# Mutating an antibody Fv against a Prochlorococcus DUF732 protein

The target is a DUF732 domain-containing protein from Prochlorococcus.

Target sequence: MKSFLFLLFLFSNSLYPVFSQSNLLESVKKNPNEARNICNKFREFNSKGISASSDKAIEYISKRNKLTPVNAEIFSIYVIGLHCPDII

Starting Fv, with heavy (HC) and light (LC) chains each numbered sequentially: VH: EVQLVESGGGLVKPGGSLRLSCAASGFTFPNAKMHWVRQTPEKRLEWVATIDVLGIYTYFPDSVKGRFTISRDNAKNSLYLQMNSLRAEDTAVYYCARFPVVPDDPNIDENKVWGQGTTVTVSS VL: DIVMTQTPLSLSVTPGQPASISCKSSQRDPDPDYKSRVNWYLQKPGQSPQLLIYYVSNRASGVPDRFSGSGSGTDFTLKISRVEAEDVGVYYCMQILNNLITFGGGTKVEIK

This is the structural model for those sequences.
Amino acid sequence: MKSFLFLLFLFSNSLYPVFSQSNLLESVKKNPNEARNICNKFREFNSKGISASSDKAIEYISKRNKLTPVNAEIFSIYVIGLHCPDII
Amino acid sequence: EVQLVESGGGLVKPGGSLRLSCAASGFTFPNAKMHWVRQTPEKRLEWVATIDVLGIYTYFPDSVKGRFTISRDNAKNSLYLQMNSLRAEDTAVYYCARFPVVPDDPNIDENKVWGQGTTVTVSS
Amino acid sequence: DIVMTQTPLSLSVTPGQPASISCKSSQRDPDPDYKSRVNWYLQKPGQSPQLLIYYVSNRASGVPDRFSGSGSGTDFTLKISRVEAEDVGVYYCMQILNNLITFGGGTKVEIK
């Protein structure tokens, strides 16, 4: 008997990037004290002429929060939008 | 194989508009900060635009600010440059590009890539 | 505005001899504890720019060790210890500072 088990998983779980970004947003919402502390660090950077979206600020968040550089950028965007939208 | 492919260049009169596209493949495009850089006929390289990974923050030099906009469609792995009120000095080869994001970047092969460029000519 | 002043404008080099290219930034990075984000590119005839050096001194993958970068503050240098025929093209420095990106004017390197 020819037996060709064509068992192809129809779907990948390709929602990974979107789901990861949603989880970062929820993390920011659930930790408002940490977000405010990060906003204070961003104000310190701004006082030195350093943008919170600069590579220096992203590296700081990456190390501080143990995030990849891309997730640190996303995390920072959420922190700024929710807690300190005046940050540059 | 990491690739950036620009398209949409052409001849346009001063005051006109063009929309450039950049198709990305071989890396996770939604995780990449993206840039447009142009090269003038005199071979000067000039930065034109930057967009963050979410498409929320954009940055431009004064020479194009207010005339150019940058956008991205992460679902289509595509980057765009809308150029309005074009001037003769906007004549250039336009590249989409990535830049390294940390020292000793373990993803340098992705983060160093430039496209082949698309030519924009602004002439009467 | 940040200006990157690149010198010399051109070099004609005997094969096997060293070459040195300088870039000077009009603005110092305000954080002295952070390595400057200065890159060097080579554009060979008919090609897109190719990254040689990033963050002042890190060689990109596949770049021969005869290329080295150095500098700090406002002054940055690319050195080629022994120029080869394949090194011909235009070299550009570039700086990223607070999301502003500026290229040097370029240095054309030719074989004598």
């Amino acid at each position: 008997m020819k037996s060709f088990l064509f068992l192809l998983f129809l779907f990948s779980n390709s929602l990974y990037p979107v789901f990861s970004q949603s989880n970062l947003l929820e993390s920011v919402k659930k930790n408002p004290n940490e977000a405010r502390n990060i906003c204070n660090k961003f104000r310190e950077f701004n006082s030195k002429g350093i943008s919170a979206s600069s590579d220096k600020a992203i590296e700081y968040i990456s190390k501080r929060n143990k995030l990849t550089p891309v997730n640190a950028e996303i995390f920072s965007i959420y922190v700024i939008g929710l807690h300190c939208p005046d940050i540059i | 194989e990491v690739q950036l492919v620009e398209s949409g260049g052409g001849l346009v009169k001063p005051g006109g508009s063009l929309r450039l596209s950049c198709a990305a493949s071989g890396f996770t495009f939604p995780n990449a900060k993206m840039h447009w850089v142009r090269q003038t006929p005199e071979k000067r390289l000039e930065w034109v635009a930057t967009i963050d990974v979410l498409g929320i923050y954009t940055y431009f030099p004064d020479s194009v600010k207010g005339r150019f906009t940058i956008s991205r469609d992460n679902a289509k792995n595509s980057l765009y440059l809308q150029m309005n009120s074009l001037r003769a000095e906007d004549t250039a080869v336009y590249y989409c590009a990535r830049f390294p994001v940390v020292p000793d970047d373990p993803n340098i092969d992705e983060n160093k890539v430039w496209g082949q460029g698309t030519t924009v000519t602004v002439s009467s | 505005d940040i200006v990157m002043t690149q010198t010399p404008l051109s070099l004609s080099v005997t094969p096997g001899q060293p070459a040195s290219i300088s870039c000077k930034s009009s603005q110092r990075d305000p954080d002295p504890d952070y390595k400057s984000r200065v890159n060097w590119y080579l554009q060979k005839p008919g090609q897109s720019p190719q990254l040689l050096i990033y963050y002042v001194s890190n060689r990109a993958s596949g770049v021969p060790d005869r290329f080295s970068g150095s500098g700090s503050g406002t002054d940055f240098t690319l050195k080629i210890s022994r120029v080869e025929a394949e090194d011909v093209g235009v070299y550009y420095c570039m700086q990223i500072l607070n999301n502003l990106i500026t290229f040097g004017g370029g240095t054309k390197v030719e074989i004598k």

All structures and outcomes here are model predictions, and none has been tested by experiment.

## 1. HC K33T

For the HC K33T design, we'd expect binding to be weaker than that of the starting Fv, our first baseline. This CDR-H1 lysine only grazes target S53, D55 and E73, yet with threonine the complex cannot be modelled reliably. A long, positive side chain may matter near these acidic residues even without close contact. The lysine stays.

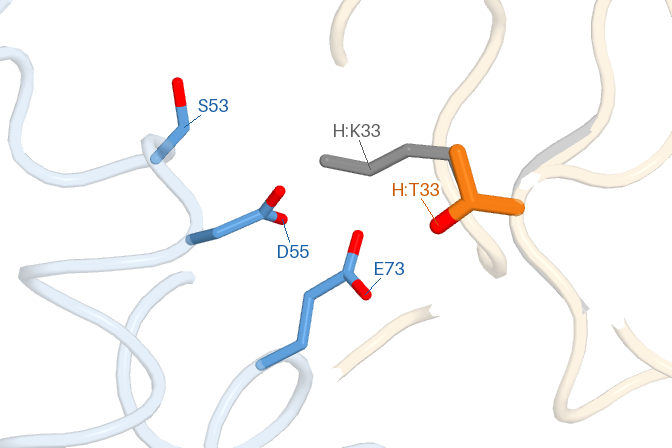
HC K33T, overlaid on the baseline pose, with the old side chain in gray, the new one in orange and target S53, D55 and E73 in blue. Only one of the repeated predictions is pictured each time, with dashes for its possible hydrogen bonds; some don't hold up in repeat predictions, and the text doesn't count them.

## 2. HC V53L

If HC V53L is introduced, the predicted result is impaired binding. In CDR-H2, the valine rests against target E73 and I74, whereas the leucine design finds no dependable binding position. Leucine is also hydrophobic, but it is longer and branches farther from the backbone, so it may fit this helix surface less well. We keep valine.

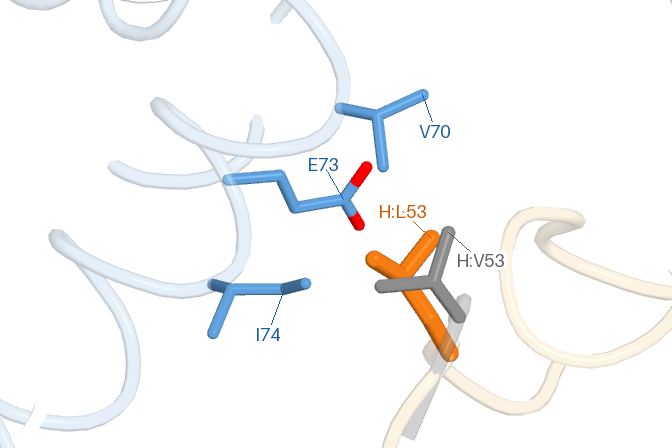
HC V53L, shown with target V70, E73 and I74.

## 3. HC V53T

What HC V53T does in the model is reduce binding. Valine's packing against target E73 and I74 gives way to an uncertain placement of the Fv. Threonine has nearly the same shape but swaps a methyl for a hydroxyl, which suggests that nonpolar character matters here as well as size. The baseline is unchanged.

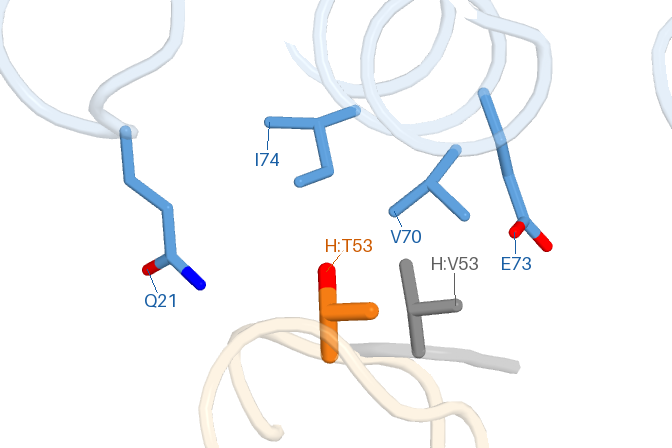
HC V53T, shown with target Q21, V70, E73 and I74.

## 4. LC R37K

With LC R37K, we'd expect weaker binding than the baseline's. The CDR-L1 arginine lies against target D55 and forms a salt bridge with it, while the lysine design yields no trustworthy complex. Since the charge is preserved, arginine's reach or its broad, hydrogen-bonding guanidinium group may be what counts. Arginine is retained.

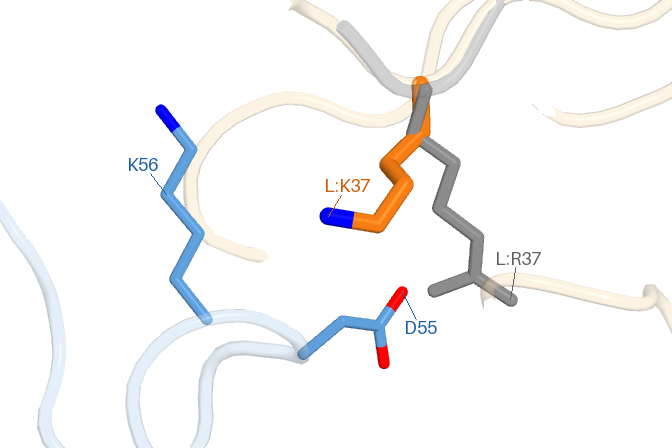
LC R37K, overlaid on the baseline pose, with target D55 and K56.

## 5. LC I96K

If LC I96K is introduced, the prediction is a large improvement in binding. The CDR-L3 isoleucine hardly reaches target D55, but lysine packs against it and makes a salt bridge. Meanwhile LC R37 gives up its own bridge to target D55 and gains packing against target K56.

A positive side chain plausibly suits this carboxylate much better than a hydrocarbon does. LC I96K is carried forward in the new baseline.

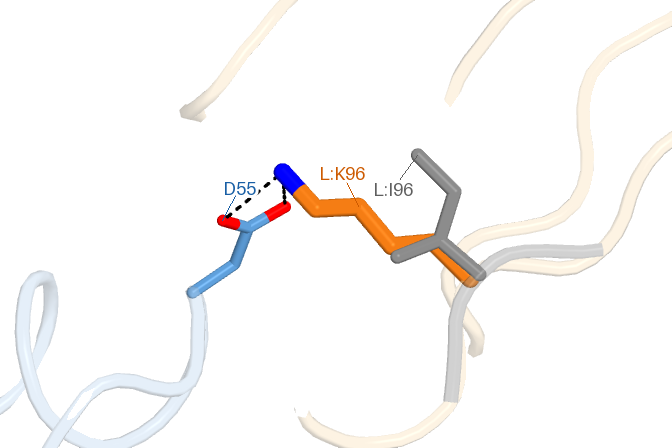
LC I96K, shown with target D55.

## 6. LC Y34W

What LC Y34W does, basically, is leave predicted binding as it was. The CDR-L1 tyrosine leans on target K56, and tryptophan keeps that contact while extending to target E59. Either ring seems able to cover the lysine, and the added contact brings no evident benefit. The baseline keeps tyrosine.

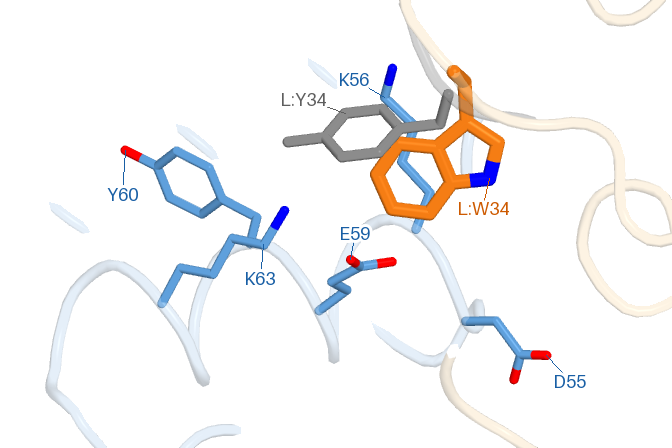
LC Y34W, shown with target D55, K56, E59, Y60 and K63.

## 7. HC P103Y

For the HC P103Y design, we'd expect stronger binding than the baseline's. The CDR-H3 proline packs against target E59, which tyrosine only brushes, so the contacts do not explain the gain. One possibility is that removing proline's backbone constraint lets the loop settle more favorably. HC P103Y joins LC I96K in the baseline.

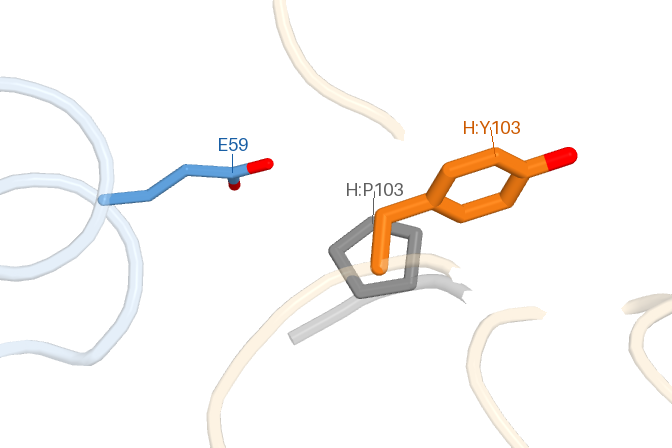
HC P103Y, shown with target E59.

## 8. HC V53T on the updated baseline

If HC V53T is introduced now, the computed verdict is a severe impairment of binding. Valine sits against target E73 and I74, whereas threonine loses the isoleucine and scarcely meets the glutamate. The same mutation has fared poorly in two backgrounds, strengthening the inference that a hydroxyl is unwelcome here. Valine stays.

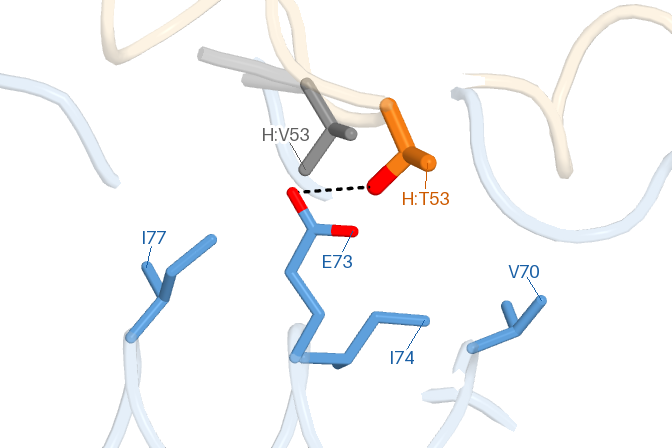
HC V53T, shown with target V70, E73, I74 and I77.

## 9. HC V102F

The modelled effect of HC V102F is to reduce binding. This CDR-H3 valine contacts target P69, and phenylalanine adds target E59 and S62. Elsewhere, HC V53 gains packing against target V70 and a backbone hydrogen bond to target E73, but HC D52 comes close to that same glutamate.

Repulsion between the two acids, or the cost of accommodating a bulky ring, may outweigh the new contacts. The mutation is dropped.

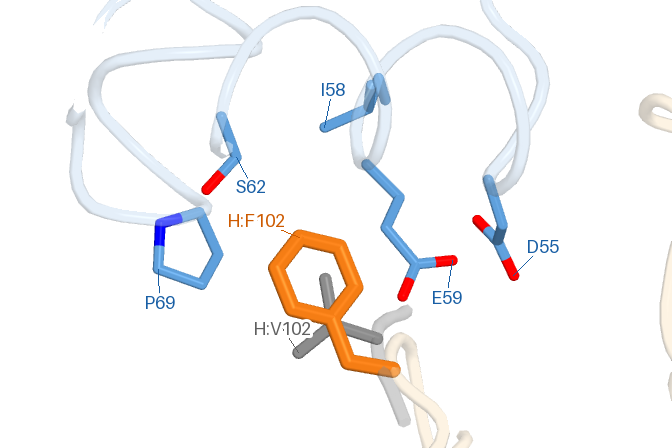
HC V102F, shown with target D55, I58, E59, S62 and P69.

## 10. LC D31M

With LC D31M, we'd expect binding to be much weaker than the baseline's. The CDR-L1 aspartate lies against target I50 and K56, and with methionine no reliable arrangement emerges. Methionine might suit the isoleucine, but it removes a negative charge beside the lysine, which is probably the more important partner. We keep aspartate.

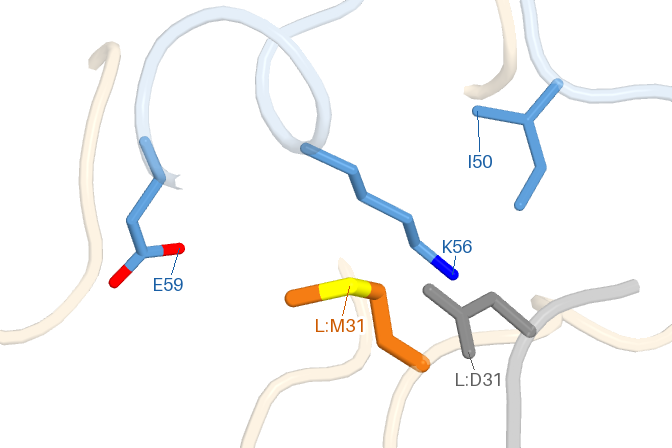
LC D31M, overlaid on the baseline pose, with target I50, K56 and E59.

## 11. LC N99A

If LC N99A is introduced, binding is predicted to suffer greatly. The CDR-L3 asparagine hydrogen-bonds to S51 and S53 in a target loop. Alanine has no polar side chain and retains only a faint contact with target S53. HC K33 picks up a hydrogen bond to that serine's backbone, apparently too little to compensate. Asparagine stays.

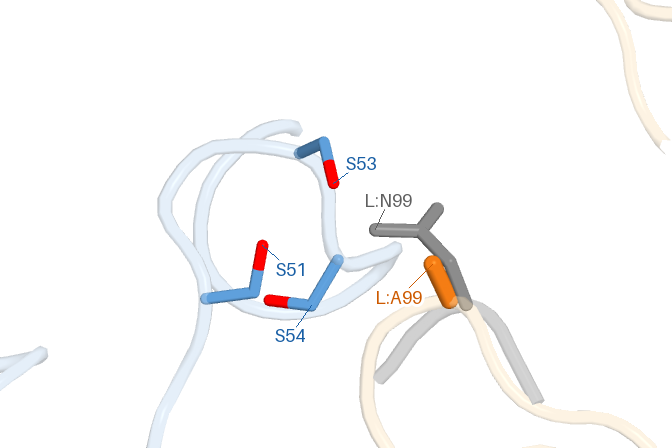
LC N99A, shown with target S51, S53 and S54.

## 12. HC V102G

What HC V102G does is sharply reduce predicted binding. Valine's packing against target P69 disappears, glycine makes no lasting contact, and LC R37 loses a salt bridge that it forms with target E59 in the current baseline. Glycine may both leave a gap and loosen CDR-H3. Taken with the phenylalanine result, this points to a medium-sized side chain, and valine remains.

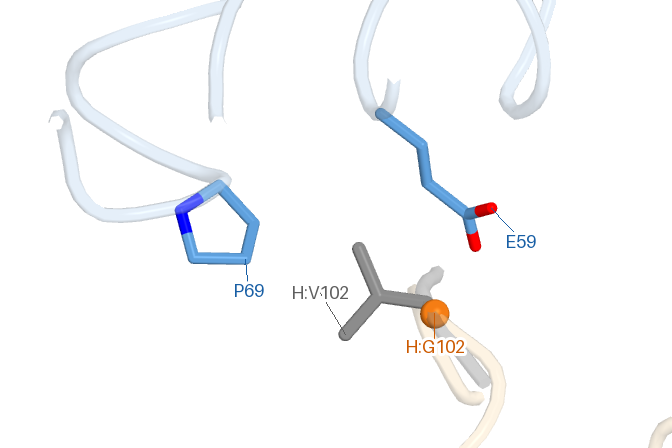
HC V102G, shown with target E59 and P69.

## 13. LC P30S

For the LC P30S design, we'd expect binding to fall below the baseline's. The CDR-L1 proline skims target K48, G49 and I50, while serine has no consistent target contact. Its neighbor LC D31 also stops packing against target I50, although HC K33 gains a hydrogen bond to the backbone of target S53. Proline may serve mainly to hold the loop in shape, and it is kept.

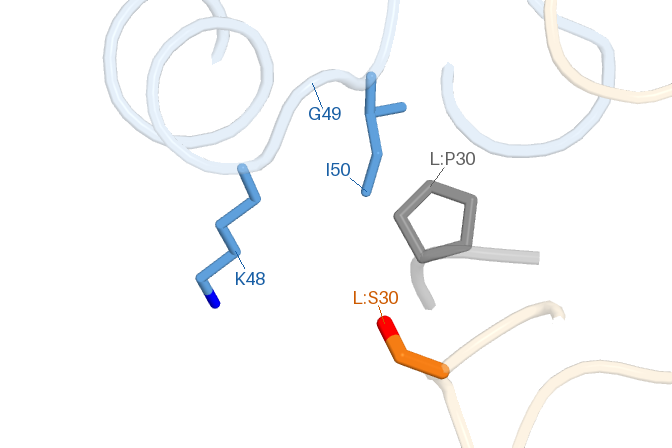
LC P30S, shown with target K48, G49 and I50.

## 14. LC R37L

If LC R37L is introduced, the model's verdict is impaired binding. In the current baseline, the arginine packs against target D55 and K56 and forms salt bridges with target D55 and E59. Leucine preserves only the packing against target D55. Lost charge pairing is a likely cause, though the earlier lysine design suggests that charge alone is insufficient. Arginine stays.

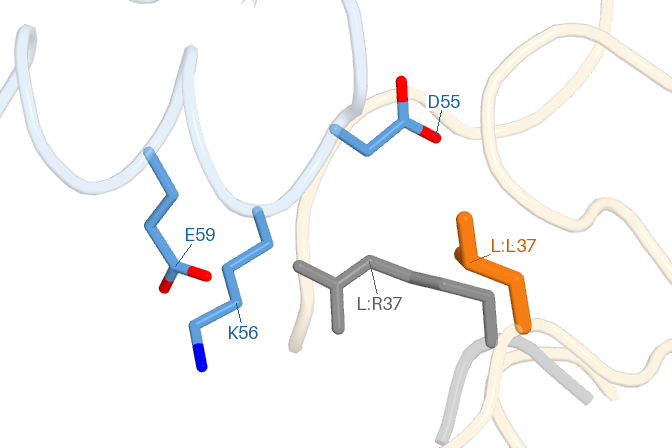
LC R37L, shown with target D55, K56 and E59.

## 15. HC K33F

HC K33F, basically, cuts predicted binding severely. The lysine now forms a salt bridge with target E73, and with phenylalanine the Fv cannot be placed with any certainty. Both a small polar replacement and a large aromatic one have done poorly, consistent with a need for a flexible, positive side chain. The baseline is unchanged.

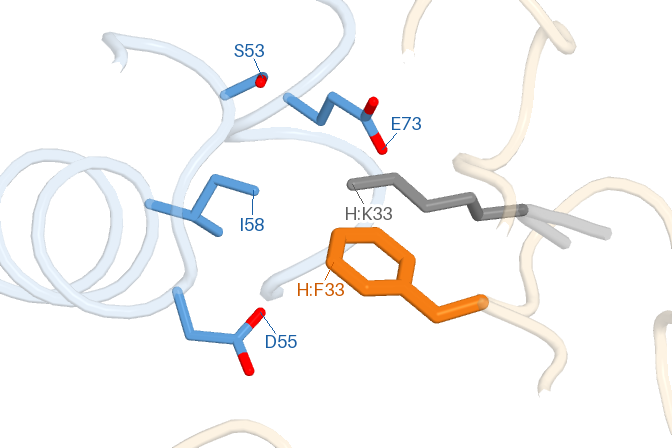
HC K33F, shown with target S53, D55, I58 and E73.

## 16. HC N31D

With HC N31D, we'd expect weaker binding than the baseline's. Asparagine and aspartate both rest against target V70 from CDR-H1, so the direct contact is similar. However, the mutation puts a charge beside a hydrophobic residue, and HC D52 ends up near the similarly charged target E73. Either could account for the loss, and asparagine is retained.

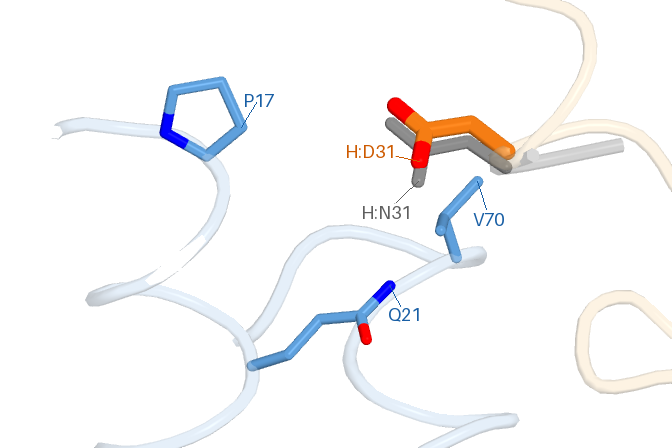
HC N31D, shown with target P17, Q21 and V70.

## 17. HC A32P

If HC A32P is introduced, binding is predicted to improve greatly. The CDR-H1 alanine has no persistent target contact, whereas proline takes over the packing against target V70 from HC N31. Next door, HC K33 gains a salt bridge with target D55, a hydrogen bond to the backbone of target S53, and a hydrogen bond from its own backbone to target E73.

Proline probably supplies a hydrophobic surface while holding the loop in a shape that positions the lysine well. The mutation is carried forward.

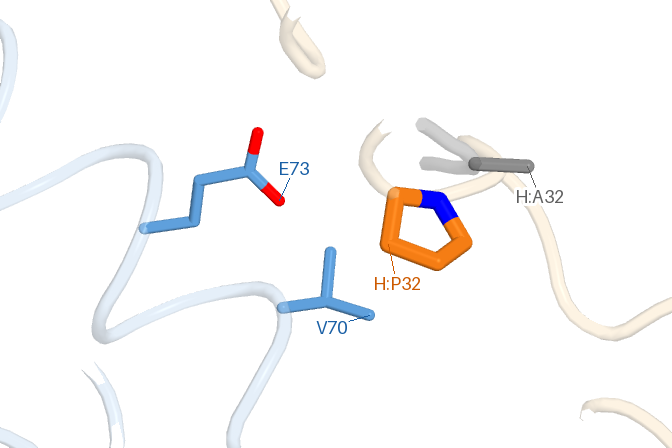
HC A32P, shown with target V70 and E73.

## The final design and what the target favors

The best design combines LC I96K, HC P103Y and HC A32P. Its interface is modelled with confidence, and its predicted binding is much stronger than that of the starting Fv.

Final sequences: VH: EVQLVESGGGLVKPGGSLRLSCAASGFTFPNPKMHWVRQTPEKRLEWVATIDVLGIYTYFPDSVKGRFTISRDNAKNSLYLQMNSLRAEDTAVYYCARFPVVYDDPNIDENKVWGQGTTVTVSS VL: DIVMTQTPLSLSVTPGQPASISCKSSQRDPDPDYKSRVNWYLQKPGQSPQLLIYYVSNRASGVPDRFSGSGSGTDFTLKISRVEAEDVGVYYCMQKLNNLITFGGGTKVEIK

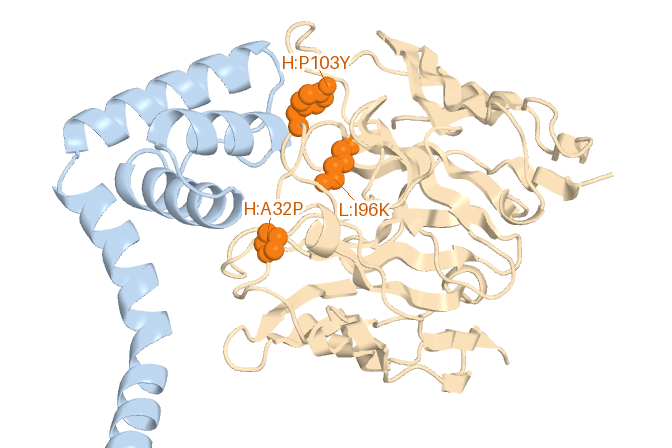
The whole final complex, with the target in pale blue, the binder in pale orange and the side chains of HC A32P, HC P103Y and LC I96K as orange spheres.

The predictions favor long, positive side chains around the target's acidic residues. HC K33 and LC K96 pair with target D55, while LC R37, where arginine is preferred even to lysine, pairs with target E59. The charges reverse at LC D31, which pairs with target K56. The adjacent target loop calls for hydrogen-bonding groups, with LC N98, LC N99 and HC Y59 engaging target G49, S51 and S53 among them, though only LC N99 is probed by mutation.

On the target's helical surface, the models favor well-fitted hydrophobic residues: HC P32 against target V70, HC V53 against target E73 and I74, and HC V102 against target P69. HC L54 and HC Y57, both untested, extend this patch to target I77. Loop shape also seems to matter, with proline preferred at HC 32 and LC 30, but tyrosine preferred to proline at HC 103.

The predictions argue against removing the paired charges or the amide of LC N99, placing an acid at HC 31, making HC V53 larger or polar, and making HC V102 much larger or smaller. Extra contact alone is a poor guide, and the models favor side chains whose charge and size match the surface they meet.